Researcher: The target is a secreted protein from Actinokineospora, possibly just one domain of it.

Target sequence: MAPASATTLVIPCTPDPANNRWSCTNRPNTEIIDDHVTVGHLQRSRNYFFCRQDGDGPLGTHWIYTRADNGNYGFARGNDVFETDGLPDC

The starting design is a 77-residue minibinder: MSERVREALRAYREKEAARRRLREAMRELYRDRARSPEEKRRLERELRRESMYYNIRYLRAYDELSPEERREFLALV

Structure prediction before any mutation:
């Protein structure tokens, strides 16, 4: 049997229920936005996220609520956070 | 009781009240035979946006609690 490929698999969001949040994979240096203003970043590629808001824009547009590295709260763009289908609606 | 726990309790109660208002409003909207489907969709979006506002305030308030404060909060809800 051939060994499993060394592929980059995006680990889906995993729940952290004691803390009411999910651990998800995101692009390095994901920008965090509140009311159209950049309020912080997520430098690491695995962080905690609270909920998903589907937008009214193009198909697939959505936002993920989180806390940036600097402690400010805001939204990551959906394209920057992977495999978020399991997050609760905001 | 700490100020953060008091704030989280208020945010929780407001979130729960907003969820109840959303459910009631959605039932009334579902029964409405006079409004067009387009009007119903617009009203539903506005109702859900209000509920989301309170839910996000609660999520942030809970996240700001320490582990000990979370235990105290959870014992009270």
């Amino acid at each position: 049997m051939a060994p499993a490929s060394a592929t980059t698999l995006v680990i889906p969001c995993t729940p952290d229920p004691a803390n009411n949040r999910w651990s998800c994979t995101n692009r390095p240096n994901t920008e965090i936005i509140d009311d159209h203003v950049t309020v912080g970043h997520l430098q690491r590629s695995r962080n905690y996220f609270f909920c998903r808001q589907d937008g009214d824009g193009p198909l697939g547009t959505h936002w993920i609520y989180t806390r940036a590295d600097n402690g400010n709260y805001g939204f990551a763009r959906g394209n920057d956070v992977f495999e978020t289908d399991g997050l609760p609606d905001c | 009781m700490s100020e953060r726990v008091r704030e989280a309790l208020r945010a929780y109660r407001e979130k729960e009240a907003a969820r109840r208002r959303l459910r009631e409003a959605m039932r009334e909207l579902y029964r409405d035979r006079a409004r067009s489907p387009e009007e119903k969709r617009r009203l539903e979006r506005e109702l859900r946006r209000e509920s989301m506002y309170y839910n996000i305030r609660y999520l942030r308030a809970y996240d700001e609690l320490s582990p000990e404060e979370r235990r105290e909060f959870l014992a009270l809800v």

Where does it sit?

Modeller: All the structures and binding outcomes here are computed, not measured. The target's site includes strand residues Phe50, Cys51, Tyr65, Arg67, Tyr73 and Phe75, and loop residues Ala18, Asn19 and Cys90. The binder meets it mainly with helix 2.

Researcher: Taking that design as the parent sequence, how do p.Leu59Thr and p.Glu64Leu together change binding?

Modeller: They erode predicted binding severely. In helix 2, Leu59 rests against the target's Cys51 and Glu64 against its Tyr73. The pose shifts in the variant: Thr59 meets the target's Phe50 and Tyr65, while Leu64 only grazes Tyr73. Either edit could be responsible.

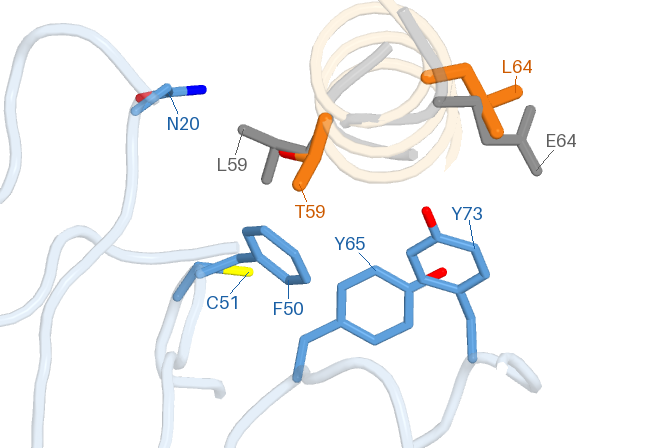
Edits p.Leu59Thr and p.Glu64Leu near the target's Phe50, Cys51, Tyr65 and Tyr73, with old side chains gray, new ones orange and target residues blue. These views use one predicted model apiece and draw its polar contacts as dashes; a bond that most other predictions lack is treated as absent in the text.

Researcher: If the binder carried p.Asn55Gln, would binding get stronger?

Modeller: No, it is predicted to weaken greatly. Asn55, in helix 2, hydrogen-bonds to the backbone of the target's Cys90. Glutamine merely leans on that residue, and the pose moves. Its extra methylene may be too long for the space.

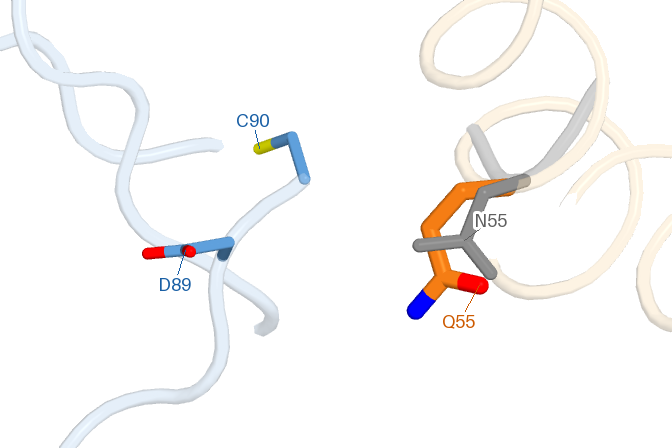
Edit p.Asn55Gln beside the target's Asp89 and Cys90.

Researcher: Is the effect of p.Tyr62Phe on affinity positive, negative or null?

Modeller: Positive, by prediction, so this variant becomes the parent sequence. The helix 2 ring still lies against the target's Asn19 and Asn20, but loses its hydrogen bond to the Ala18 backbone. The binder's Tyr58 gains one to Asn20, while its Arg70 comes near the target's like-charged Arg21. Dropping the hydroxyl may let the helix settle better.

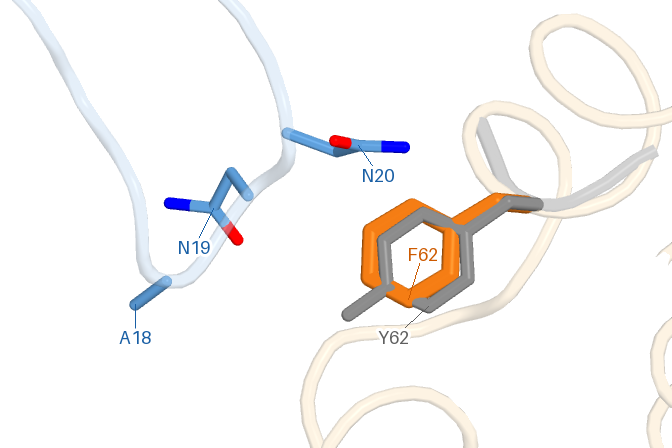
Edit p.Tyr62Phe beside the target's Ala18, Asn19 and Asn20.

Researcher: How would you characterise the outcome of p.Ser51Arg?

Modeller: Essentially unchanged binding in the model, so the edit is not kept. Ser51, in helix 2, has no lasting target contact. Arginine hydrogen-bonds to the backbone of the target's Cys90, and the binder's Asn55 gains packing there. Immobilising a long, flexible side chain may offset those gains.

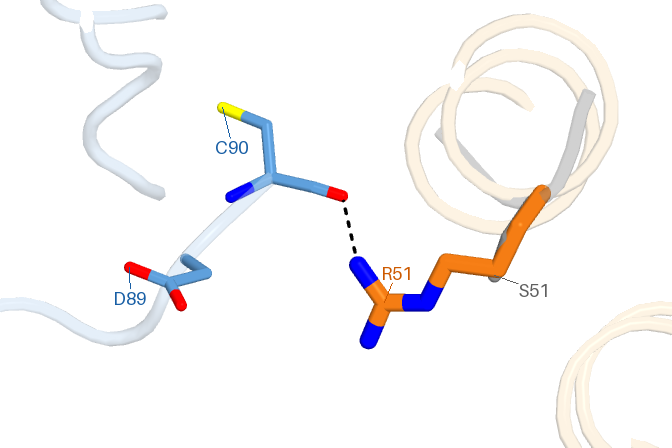
Edit p.Ser51Arg near the target's Asp89 and Cys90.

Researcher: Does p.Arg48Lys raise binding?

Modeller: It doesn't; predicted binding is flat. Both side chains are positive, and neither engages the target steadily from this part of helix 2. Arg48 stays.

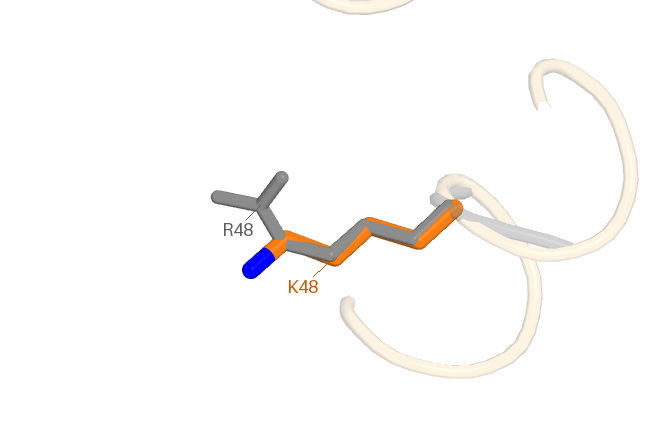
Edit p.Arg48Lys, with no target residue close enough to draw.

Researcher: Is the p.Glu44Arg variant likely to gain or lose affinity?

Modeller: Likely neither; predicted affinity holds, and Glu44 stays. The edit reverses a charge in helix 2, but neither residue has a stable partner on the target.

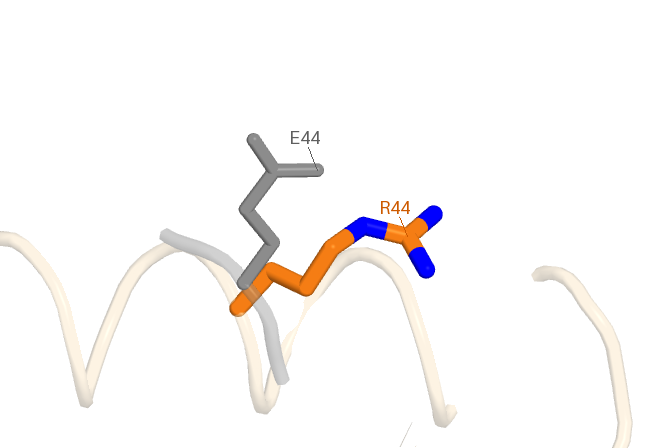
Edit p.Glu44Arg, with no target residue near enough to show.

Researcher: What do p.Leu59Val and p.Arg60Asn together do to binding?

Modeller: They erode it sharply in the prediction, and no reliable pose emerges. In the parent sequence, Leu59 touches the target's Cys51 and Arg60 lies along its Tyr73. Shorter side chains might not reach those surfaces, though the two effects cannot be separated.

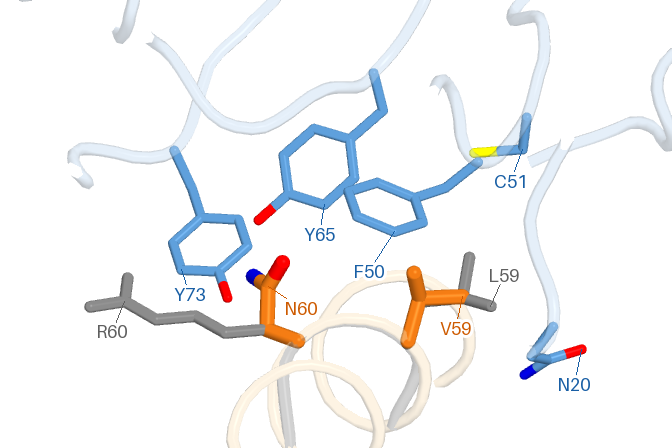
Edits p.Leu59Val and p.Arg60Asn, laid onto the parent sequence's pose, near the target's Phe50, Cys51, Tyr65 and Tyr73.

Researcher: Would binding get stronger with p.Arg60His and p.Leu74Lys?

Modeller: No, it is expected to stay about the same, and neither edit is kept. His60 retains contact with the target's Tyr73 and adds packing and a hydrogen bond with Tyr65. In helix 3, Leu74 hardly reaches the target's Ala18, whereas lysine rests on it and hydrogen-bonds to Asn20 and the Pro17 backbone. The binder's Glu64 also gains a salt bridge to the target's Arg67.

However, the binder's Ile56 loses the target's Phe75 and Cys90, and its Leu59 loses Cys51. The new polar contacts seem to come at the price of hydrophobic packing.

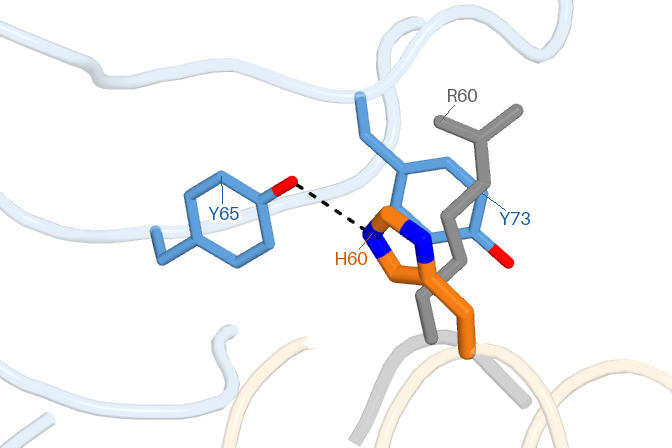
Edit p.Arg60His beside the target's Tyr65 and Tyr73.

Researcher: Is the combined effect of p.Met52Leu and p.Asp63Tyr positive, negative or null?

Modeller: Strongly negative in the model, with no dependable pose. Both positions are in helix 2. Met52 normally contacts the target's Gln53 and Cys90. Asp63 forms a salt bridge with its Arg67, hydrogen-bonds to Tyr73, and nestles against that ring and Phe50. A bulky, neutral tyrosine cannot make the salt bridge, a plausible cause, although Leu52 may contribute.

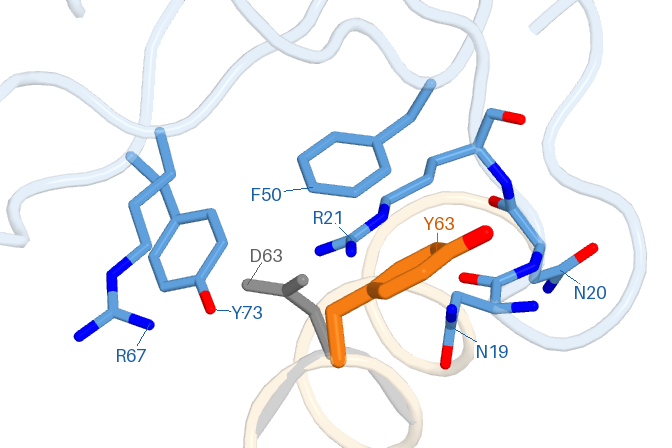
Edit p.Asp63Tyr, laid onto the parent sequence's pose, near the target's Phe50, Arg67 and Tyr73.

Researcher: How would you characterise p.Asp63Lys alone?

Modeller: Badly impaired binding is predicted, again without a trustworthy pose. Lysine would put a positive charge where the aspartate pairs with the target's Arg67. This spot appears to need a short, acidic side chain.

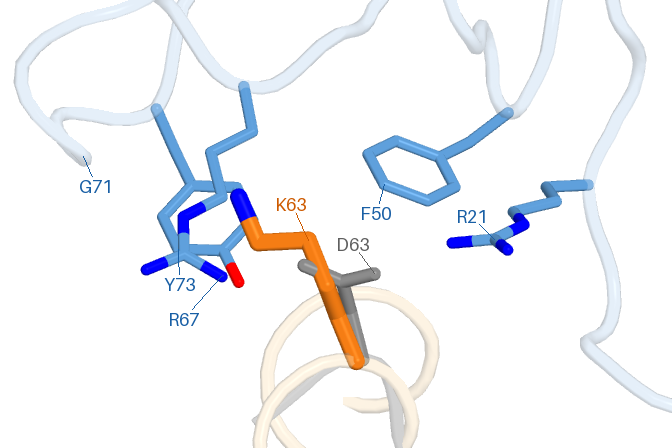
Edit p.Asp63Lys, laid onto the parent sequence's pose, near the target's Arg21, Phe50, Arg67 and Tyr73.

Researcher: Do p.Asn55Tyr and p.Phe62Ala raise binding?

Modeller: They don't; they lower predicted binding greatly. Tyr55 trades the hydrogen bond to the target's Cys90 for packing on Cys51 and Cys90, while Ala62 loses the ring's contacts with Asn19 and Asn20. As the pose shifts, the binder's Met52 reaches the target's Phe75, its Tyr58 loses the bond to Asn20, and its Arg70 leaves Arg21. Added bulk, the missing ring or both could be the cause.

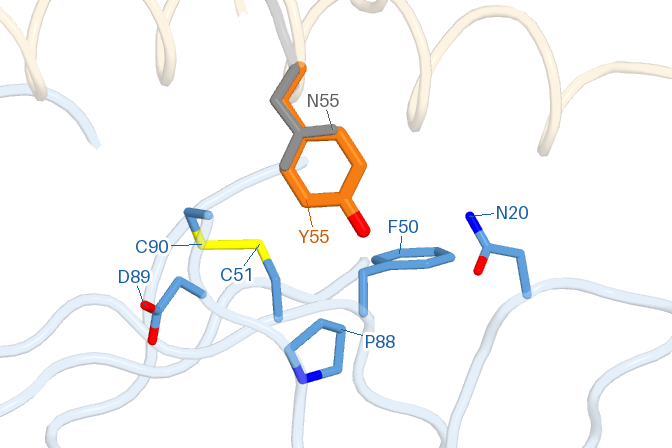
Edit p.Asn55Tyr near the target's Phe50, Cys51, Asp89 and Cys90.

Researcher: Is a variant with p.Met52Ala and p.Leu74His likely to gain or lose affinity?

Modeller: It is predicted to gain affinity, and becomes the parent sequence. Ala52 gives up methionine's contact with the target's Gln53 but still touches Cys90. His74 hydrogen-bonds to the backbone of the target's Ala18, which leucine only brushes. The binder's Arg49 also gains a salt bridge to the target's Asp56. A smaller residue may let helix 2 approach more closely, and histidine may secure helix 3, but neither edit can be credited alone.

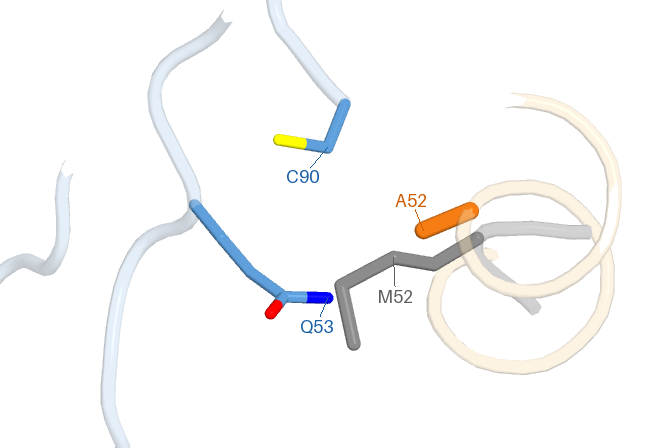
Edit p.Met52Ala near the target's Gln53 and Cys90.

Researcher: How does p.Phe62Trp change binding?

Modeller: It erodes modelled binding, so Phe62 stays. Tryptophan still lies on the target's Asn19 and Asn20, but the binder's Tyr58 loses its hydrogen bond to Asn20, and its Arg70 moves away from Arg21. The larger ring may push its neighbours out of place.

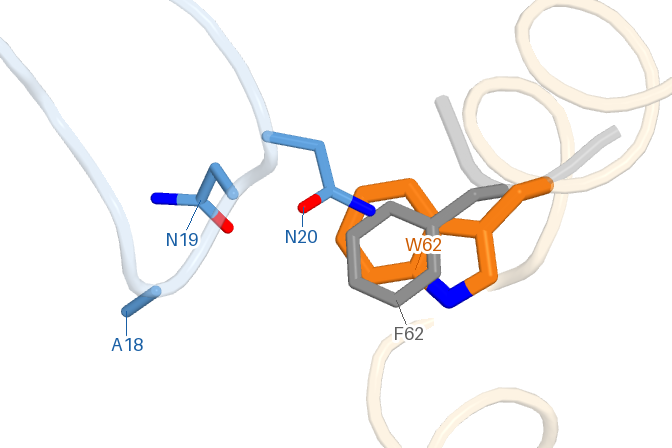
Edit p.Phe62Trp beside the target's Ala18, Asn19 and Asn20.

Researcher: Would p.Asn55Val make binding stronger?

Modeller: No, predicted binding stays about the same, and Asn55 is retained. In this parent sequence, asparagine simply sits against the target's Cys90, and valine does likewise. Given the glutamine result, compactness seems to matter more here than hydrogen bonding.

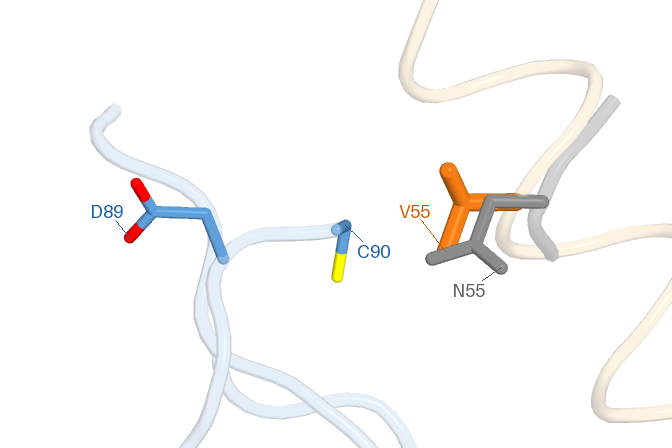
Edit p.Asn55Val beside the target's Asp89 and Cys90.

Researcher: On this parent sequence, is the effect of p.Arg48Lys positive, negative or null?

Modeller: Null again in the prediction, so it is not adopted. Neither side chain holds a contact with the target.

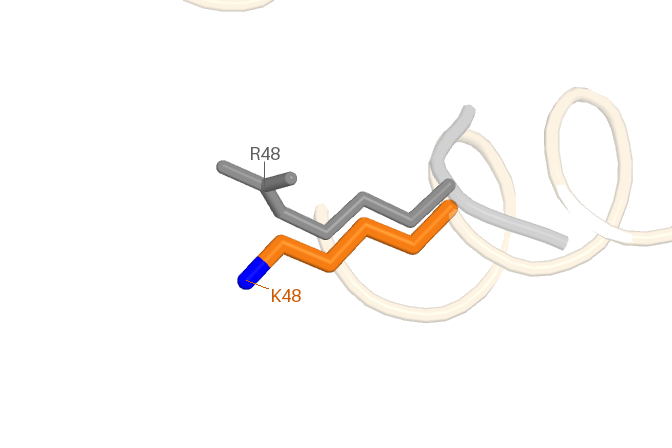
Edit p.Arg48Lys, with no target residue within drawing distance.

Researcher: How would you characterise the outcome of p.Arg60Trp?

Modeller: Severely impaired binding is predicted, and no credible pose appears. Arg60 lies against the target's Tyr73, and the smaller histidine fits there in the variant with Lys74. A broad, rigid indole may be too large, though without a pose that is uncertain.

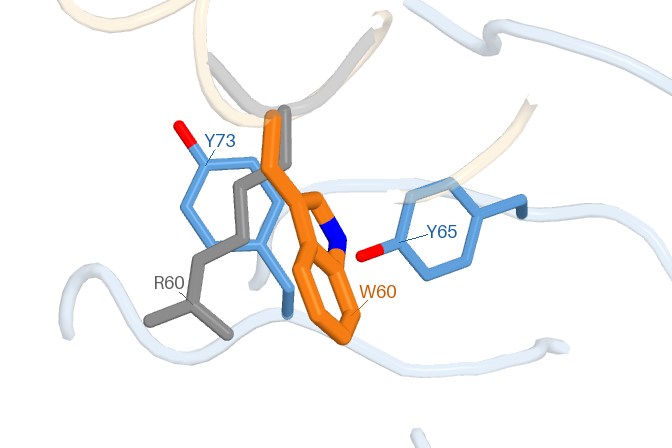
Edit p.Arg60Trp, laid onto the parent sequence's pose, near the target's Tyr65 and Tyr73.

Researcher: Which design comes out best overall?

Modeller: The one carrying p.Met52Ala, p.Tyr62Phe and p.Leu74His. It is predicted to bind better than the starting design, with a confidently modelled interface.

Final sequence: MSERVREALRAYREKEAARRRLREAMRELYRDRARSPEEKRRLERELRRESAYYNIRYLRAFDELSPEERREFHALV

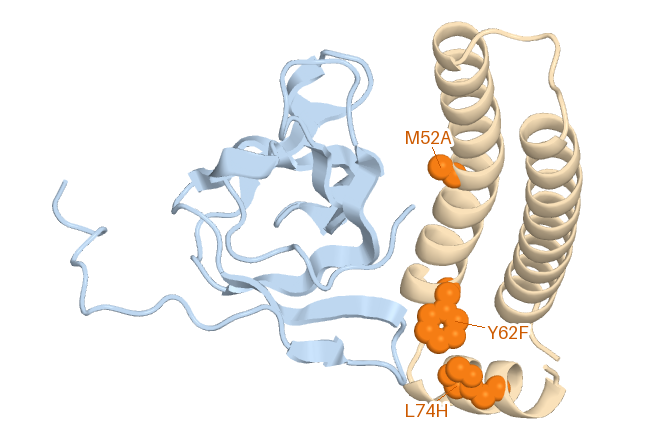
The final complex, with the target pale blue, the binder pale orange and side chains that differ from the start as orange spheres.

Researcher: What does this target want from a binder?

Modeller: The predictions favor a helix with Asp63 paired to the target's Arg67 and Tyr73. Beside it, hydrophobic Ile56 covers the target's Tyr65, Phe75 and Cys90, Leu59 meets Cys51, and Arg60 lies on Tyr73. Phenylalanine is preferred over tyrosine or tryptophan at binder position 62, against the target's Asn19 and Asn20, and position 55 suits compact asparagine or valine.

At the edges, Ala52 and His74 are favored as a pair. The binder's Arg45 and Arg49 form salt bridges with the target's Asp56, while its Tyr58 and Arg70 hydrogen-bond to Asn20 and Asn19, respectively. The edits at binder positions 44, 48 and 51 offer little.

The predictions argue against lysine at 63, tryptophan at 60 and longer side chains at 55. Shortening Leu59 also looks risky, although that evidence comes only from paired edits.